User: Which surface of ribosomal protein eL30 from Methanococcus maripaludis does this 72-residue minibinder cover?

Target: MRRRSSMDINRAIRVAVDTGNVVLGTKQAIKNIKHGEGQLVIIADNCAKDVREDIFYYTQLSETPVYTHQATSIELGAICGKPFPVSALLVLEPGNSAILNVNNEE

Starting binder: PMPDEDPEEDEPGLSEPEKIGIEAFRIRFYALREEYVKNGGDAKTFVLTPEQIAEMMKEYYRIAAEEEAKLQ

Structure prediction before any mutation:
């Protein structure tokens, strides 16, 4: 059983950006969720309340899992390689990452 | 093609002090990326370390608070 660190989430996000397909930003994420696309939504710690409520509403309809990461929008942007805040992102394809397992109970 | 520009309004209602802090963060980010490239790194793979993120976030909060105080 490996319990060294749970730091894999940031790396998993980066690998998903590198080898998969990730949509950055709340407007683009919600647009894709409304069309039933995407496998996981990741929300920044400082995501605005009404934006977070919209995401929960649409993800419940589409049955898309949501993970609230302990990172601010600026930090999340930096992880994705962007110098701007990212309040939410949508994983369309995880690529070589294990990011889809972040909420997995199996 | 992936957009390089800022996504529209991820955080509505950012204050002037917060905008100043974000701009300082952006300037520091570009400086660090430039050093990474000078050392043989690829700009597209540049990622801040957890320590760099923590340091830059501390500086962001300091700048935003300092600018907030000036608005009194």

Advisor: It covers a largely nonpolar patch, from the target's helical Ile74 and Ala78 to Pro83 and Phe84 in a loop, and also reaches target Arg14. All structures and binding outcomes here are computed predictions, not measurements.

User: After Glu11→Asp, Glu23→Leu and Thr45→Asp, does the binder bind more or less avidly?

Advisor: Apparently neither; predicted binding is about the same, so the start remains the running best. Binder position 11 still grazes target Ser87, position 23 has no lasting contact either way, and position 45 loses only a faint touch on target Arg14.

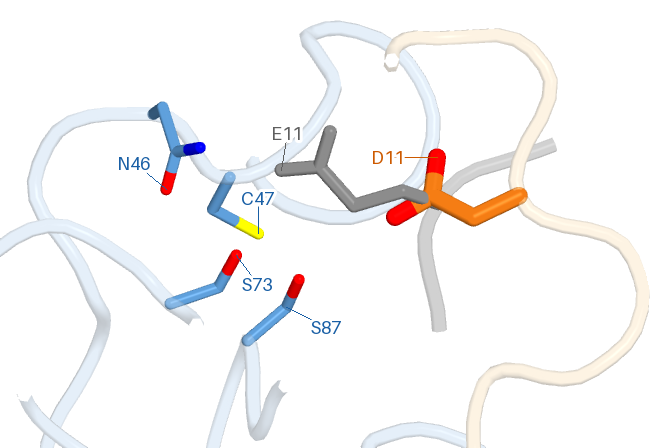
Glu11→Asp near target Asn46 and Ser87, with the old side chain gray, the new one orange and target residues blue. Throughout, dashed lines are the polar contacts of just the one model drawn; a bond that most other predictions lack is treated as absent in the text.

User: Is a design with Asp10→Phe, Glu11→Asn and Val47→Ser an upgrade over the running best?

Advisor: No, it's a predicted sideways move, and the start stays. Binder Phe10 only brushes target Pro85, and Asn11 skims target Asn46 and Ala48. Ser47 trades packing on target Arg14 for a hydrogen bond, while binder Pro7 leaves target Gly25.

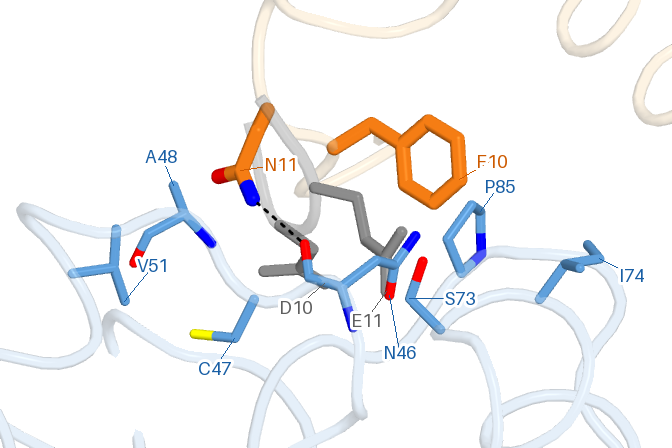
Asp10→Phe and Glu11→Asn near target Asn46, Ala48 and Pro85, with the old binder overlaid on the new pose.

User: Are Glu8→Leu, Phe25→Glu and Tyr61→Phe bad news for binding?

Advisor: Yes, they're predicted to be bad news, and no reliable pose emerges. Binder Phe25 lay against target Ile74 and Ala78, where a charge would probably be costly to bury. The other two positions hardly met the target, but this design cannot separate the three effects.

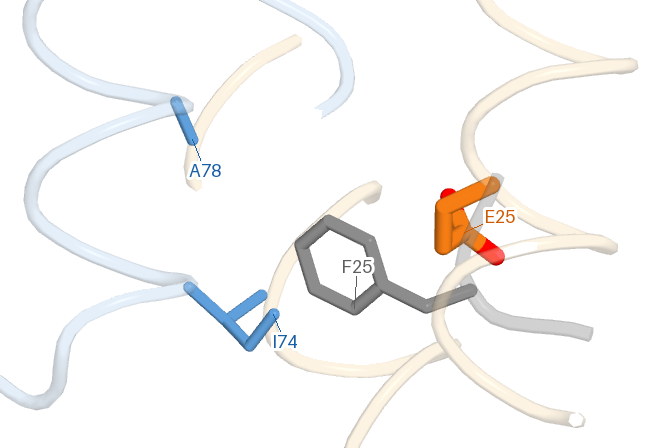
Phe25→Glu beside target Ile74 and Ala78.

User: Do Glu5→Tyr, Asp10→Phe and Leu14→Phe undermine what the running best does well?

Advisor: No, they build on it with a large predicted gain, making this the running best. The pose shifts: binder Tyr5 rests on target Phe84, Phe10 on target Phe84 and Pro85, and Phe14 on that same proline. Their predecessors made faint contact at most, so the rings plausibly help by covering this nonpolar loop, though none earns sole credit. Binder Pro7 loses its packing, while Glu9 now meets target Lys27 and hydrogen-bonds to the backbone of target Gln28.

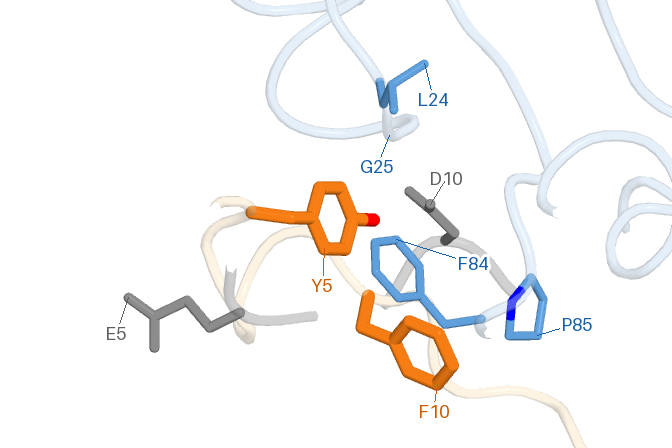
Asp10→Phe and Glu5→Tyr near target Phe84 and Pro85, with the old binder overlaid on the new pose.

User: After Glu11→Phe, does the binder hold on more or less avidly?

Advisor: Far less avidly, the prediction says. Glu11 had no stable contact, whereas the ring lies on target Pro85, and binder Glu8 gains a salt bridge to target Lys27. These added contacts do not explain the drop.

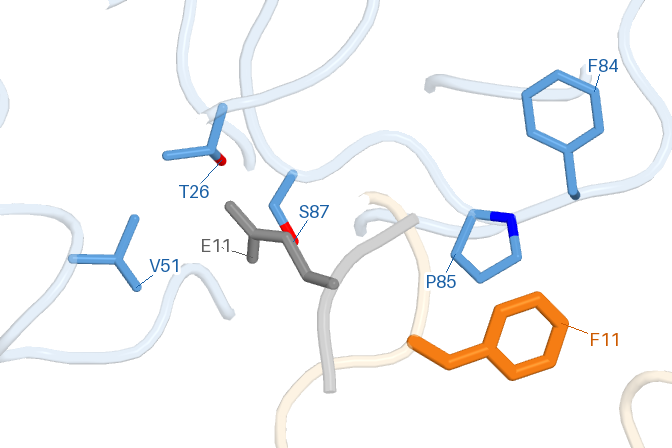
Glu11→Phe near target Thr26, Phe84 and Pro85.

User: Is Glu11→Gln an upgrade?

Advisor: No, it's a steep predicted downgrade. Gln11 just grazes target Val51, and binder Phe29 comes away from target Lys82. The replacement removes a negative charge, but the small contact changes hardly account for so large a loss.

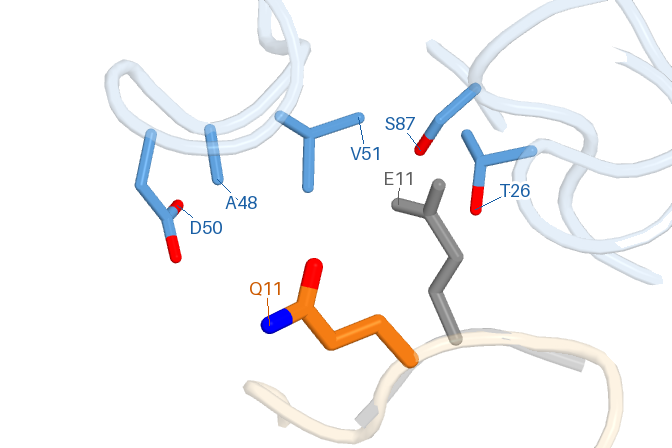
Glu11→Gln near target Ala48, Asp50 and Val51.

User: Is Val47→Lys bad news for binding?

Advisor: Yes, modelled binding is weaker. Lysine still lies against target Arg14 and adds a salt bridge to target Asp18, but repulsion from the arginine may outweigh that. Binder Glu9 also loses its hydrogen bond to target Gln28.

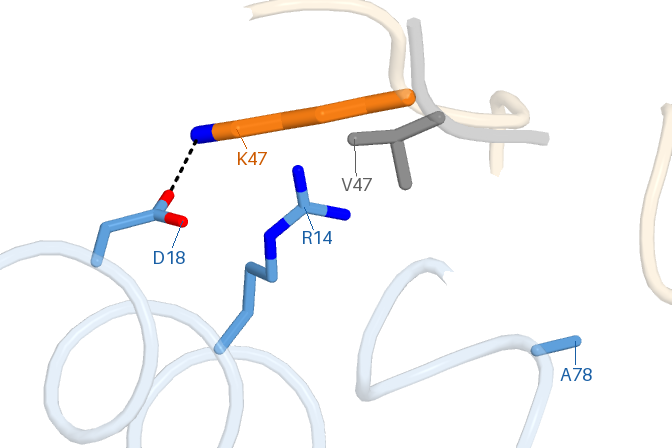
Val47→Lys beside target Arg14 and Asp18.

User: Do Glu8→Lys, Glu11→Ser and Thr45→Asp undermine the running best?

Advisor: Yes, they're predicted to undermine it severely. Binder Glu8 made a backbone hydrogen bond with target Lys27, which Lys8 lacks, perhaps because the two lysines repel. Positions 11 and 45 have no lasting contact before or after, yet either may share the blame.

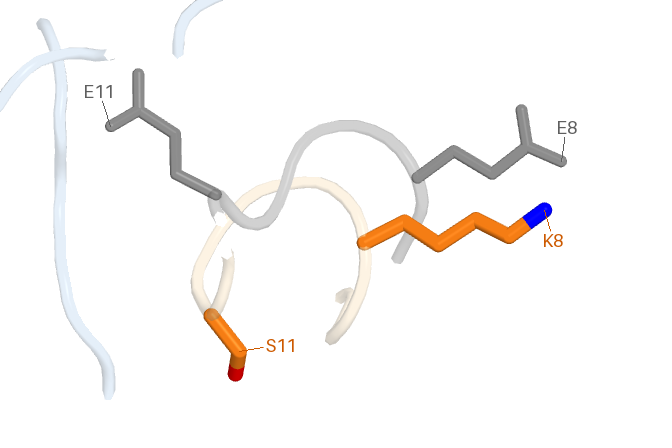
Glu11→Ser and Glu8→Lys, with the old binder overlaid on the new pose and no target residue close enough to draw.

User: After Glu9→Met, is binding more or less avid?

Advisor: Much less avid, by prediction. Glu9 lay against target Lys27 and hydrogen-bonded to the backbone of target Gln28; methionine settles on target Leu24 and Phe84 instead. Binder Leu48 and Ile53 gain contacts too, but these apparently cannot make up for the polar anchor.

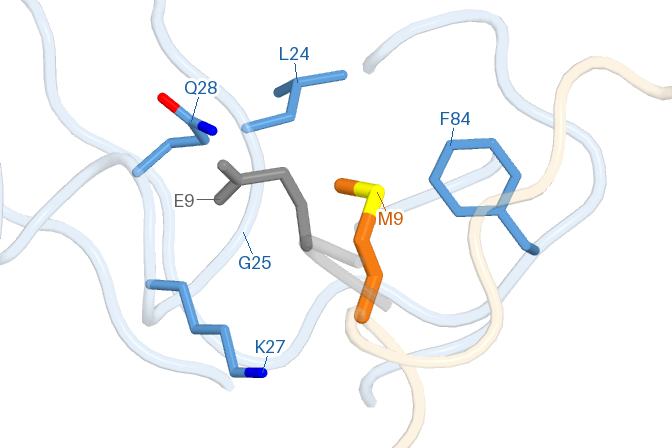
Glu9→Met among target Leu24, Lys27, Gln28 and Phe84.

User: Is a design with Tyr5→Trp, Glu9→Gln and Tyr60→Ser an upgrade?

Advisor: No, it's a major predicted downgrade, without a trustworthy pose. It alters three contact points at once: Tyr5 on target Phe84, Glu9 at target Lys27 and Gln28, and Tyr60 on target Ile74. A bulkier ring, a lost charge or a lost ring could each contribute.

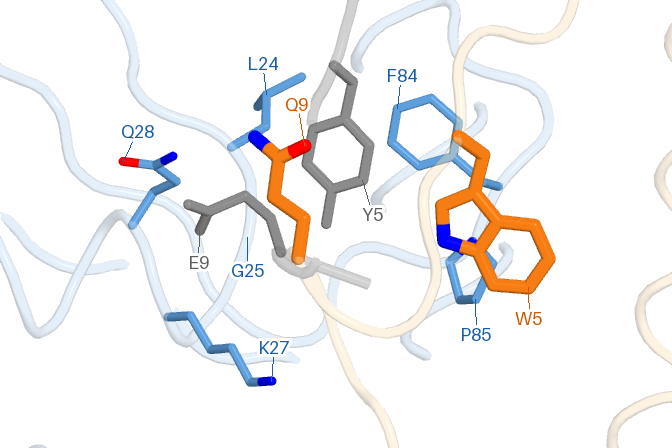
Glu9→Gln and Tyr5→Trp near target Lys27, Gln28 and Phe84.

User: Is Val47→Glu bad news for binding?

Advisor: No, it's good news in the prediction, and this becomes the running best. Where valine simply leaned on target Arg14, glutamate forms a salt bridge, and binder Lys44 and Phe46 add backbone hydrogen bonds to that arginine. Binder Glu9 loses its bond to target Gln28, just as with Lys47, so charge probably explains why the two replacements diverge.

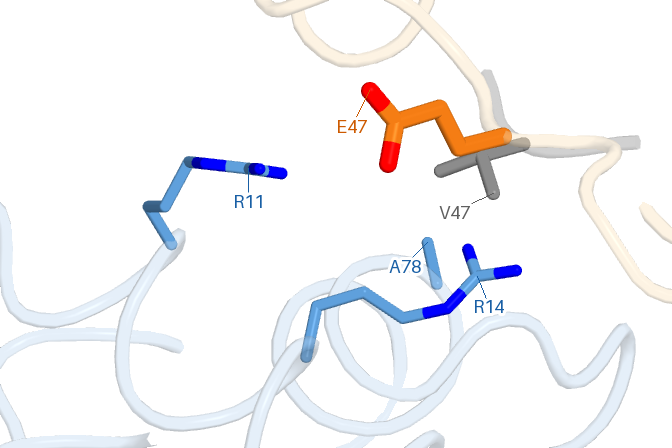
Val47→Glu beside target Arg11 and Arg14.

User: Does Phe14→Pro undermine what the running best does well?

Advisor: Yes, predicted binding falls sharply, and the binder's placement becomes uncertain. Phe14 covered target Pro85. Proline offers less surface and restricts the backbone, so it may both remove that packing and distort the binder's loop.

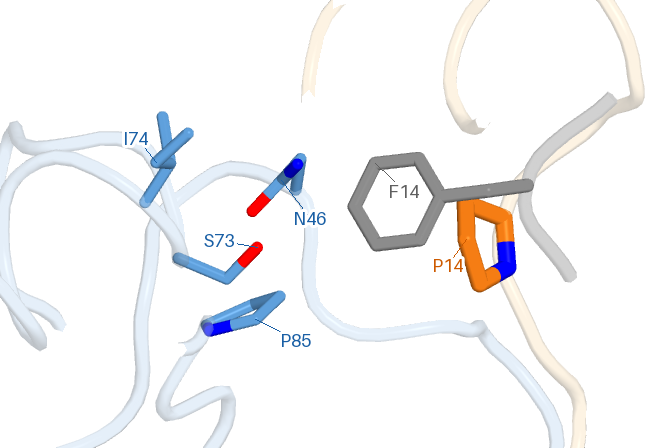
Phe14→Pro near target Ile74 and Pro85.

User: After Glu9→Ile, does the binder bind more or less avidly?

Advisor: Less avidly, it seems from the prediction. In the running best, Glu9 hydrogen-bonds to the backbone of target Thr26 and Lys27. Isoleucine's side chain cannot do this and finds no stable contact, while binder Phe10 slips off target Leu24 and Val86. The glutamate may therefore also position its neighbor.

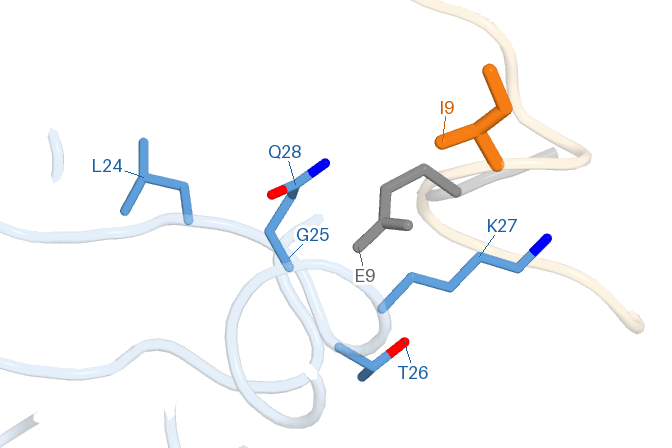
Glu9→Ile beside target Gly25, Thr26 and Lys27.

User: Are Lys44→Val, Leu48→Ala and Ile53→Val an upgrade?

Advisor: No, they're a large computed downgrade. Binder position 44 loses its backbone hydrogen bond to target Arg14, and Glu47 loses its salt bridge there. Ala48 gives up a light touch on target Ala78, which Val53 still covers. The smaller side chains may let the binder's loop shift, though their effects are not separable.

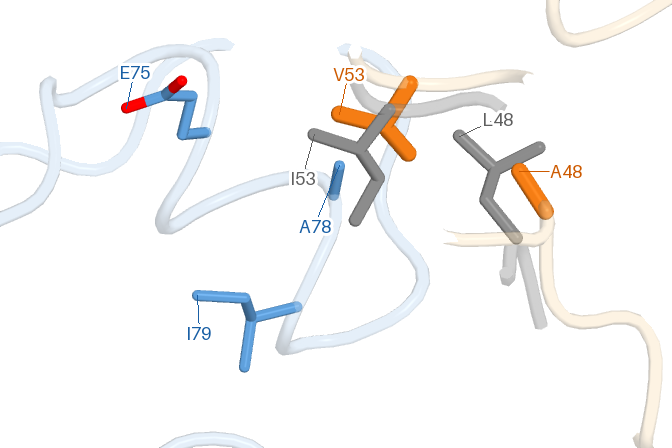
Ile53→Val and Leu48→Ala near target Glu75, Ala78 and Ile79.

User: Are Tyr5→Phe, Glu47→Ser and Glu51→Lys bad news?

Advisor: Yes, very bad news for predicted binding. Phe5 still sits on target Phe84, and position 51 makes no lasting contact. Ser47, however, offers target Arg14 only a hydrogen bond in place of a salt bridge, and binder Lys44 loses its bond to that arginine. This weakened site is a likely cause, though not an isolated one.

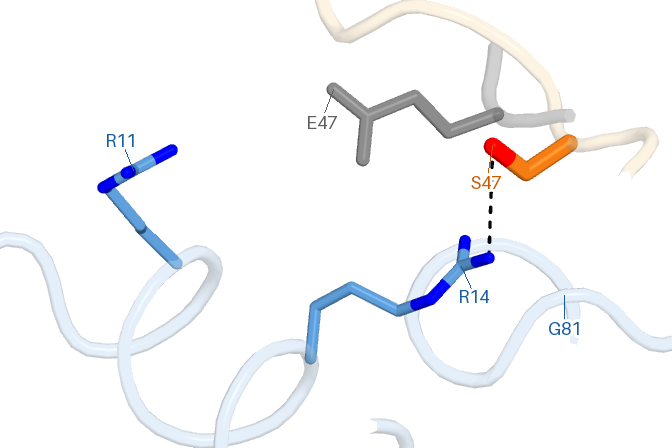
Glu47→Ser near target Arg11, Arg14 and Gly81.

User: Does Glu11→Leu undermine the running best?

Advisor: No, it's predicted to build on it, and it becomes the running best. In this pose Glu11 already lies against target Pro85; leucine keeps that contact with a nonpolar side chain, and binder Glu8 gains a backbone hydrogen bond to target Lys27. Nonpolar character cannot be the whole reason, since Phe11 also reached that proline and fared much worse. Size may matter, as may the background, which then had Val47.

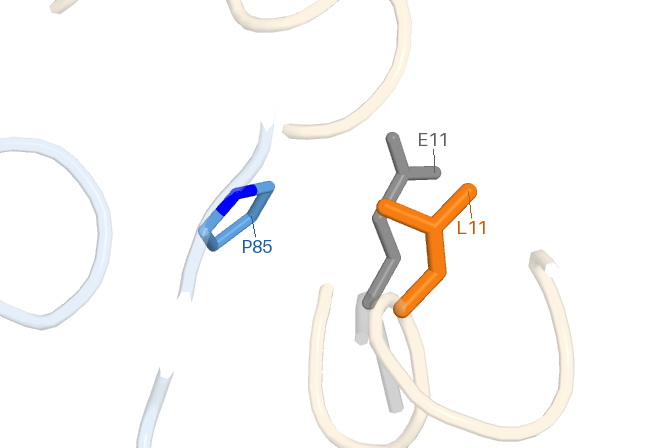
Glu11→Leu beside target Pro85.

User: Which design ranks highest overall?

Advisor: The one carrying Glu5→Tyr, Asp10→Phe, Glu11→Leu, Leu14→Phe and Val47→Glu. It is predicted to bind far better than the start, with a confidently modelled interface.

Its sequence: PMPDYDPEEFLPGFSEPEKIGIEAFRIRFYALREEYVKNGGDAKTFELTPEQIAEMMKEYYRIAAEEEAKLQ

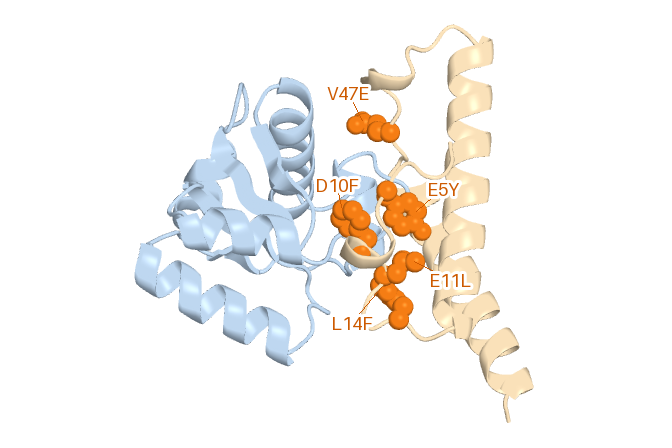
The final complex, with the target pale blue, the binder pale orange and side chains that differ from the start as orange spheres.

User: What does this target want from a binder?

Advisor: The predictions favor broad nonpolar coverage with two acidic anchors. Aromatic rings at binder positions 5, 10 and 14, supported as a group, cover target Phe84 and Pro85, joined by leucine at 11. Binder Ile22, Phe25, Ile53, Met57 and Tyr60 cover target Ile74 and Ala78, while binder Arg26, Phe29 and Tyr30 meet target Pro83, although none of these was varied alone. Glutamate at 9 hydrogen-bonds to the target backbone from Thr26 to Gln28, and glutamate at 47 pairs with target Arg11 and Arg14.

The predictions disfavor nonpolar side chains at binder position 9, phenylalanine or glutamine at 11, proline at 14 and lysine at 47. With less certainty, because other replacements came along, they also argue against lysine at 8, a charge at 25, and smaller side chains at 44, 48, 53 or 60.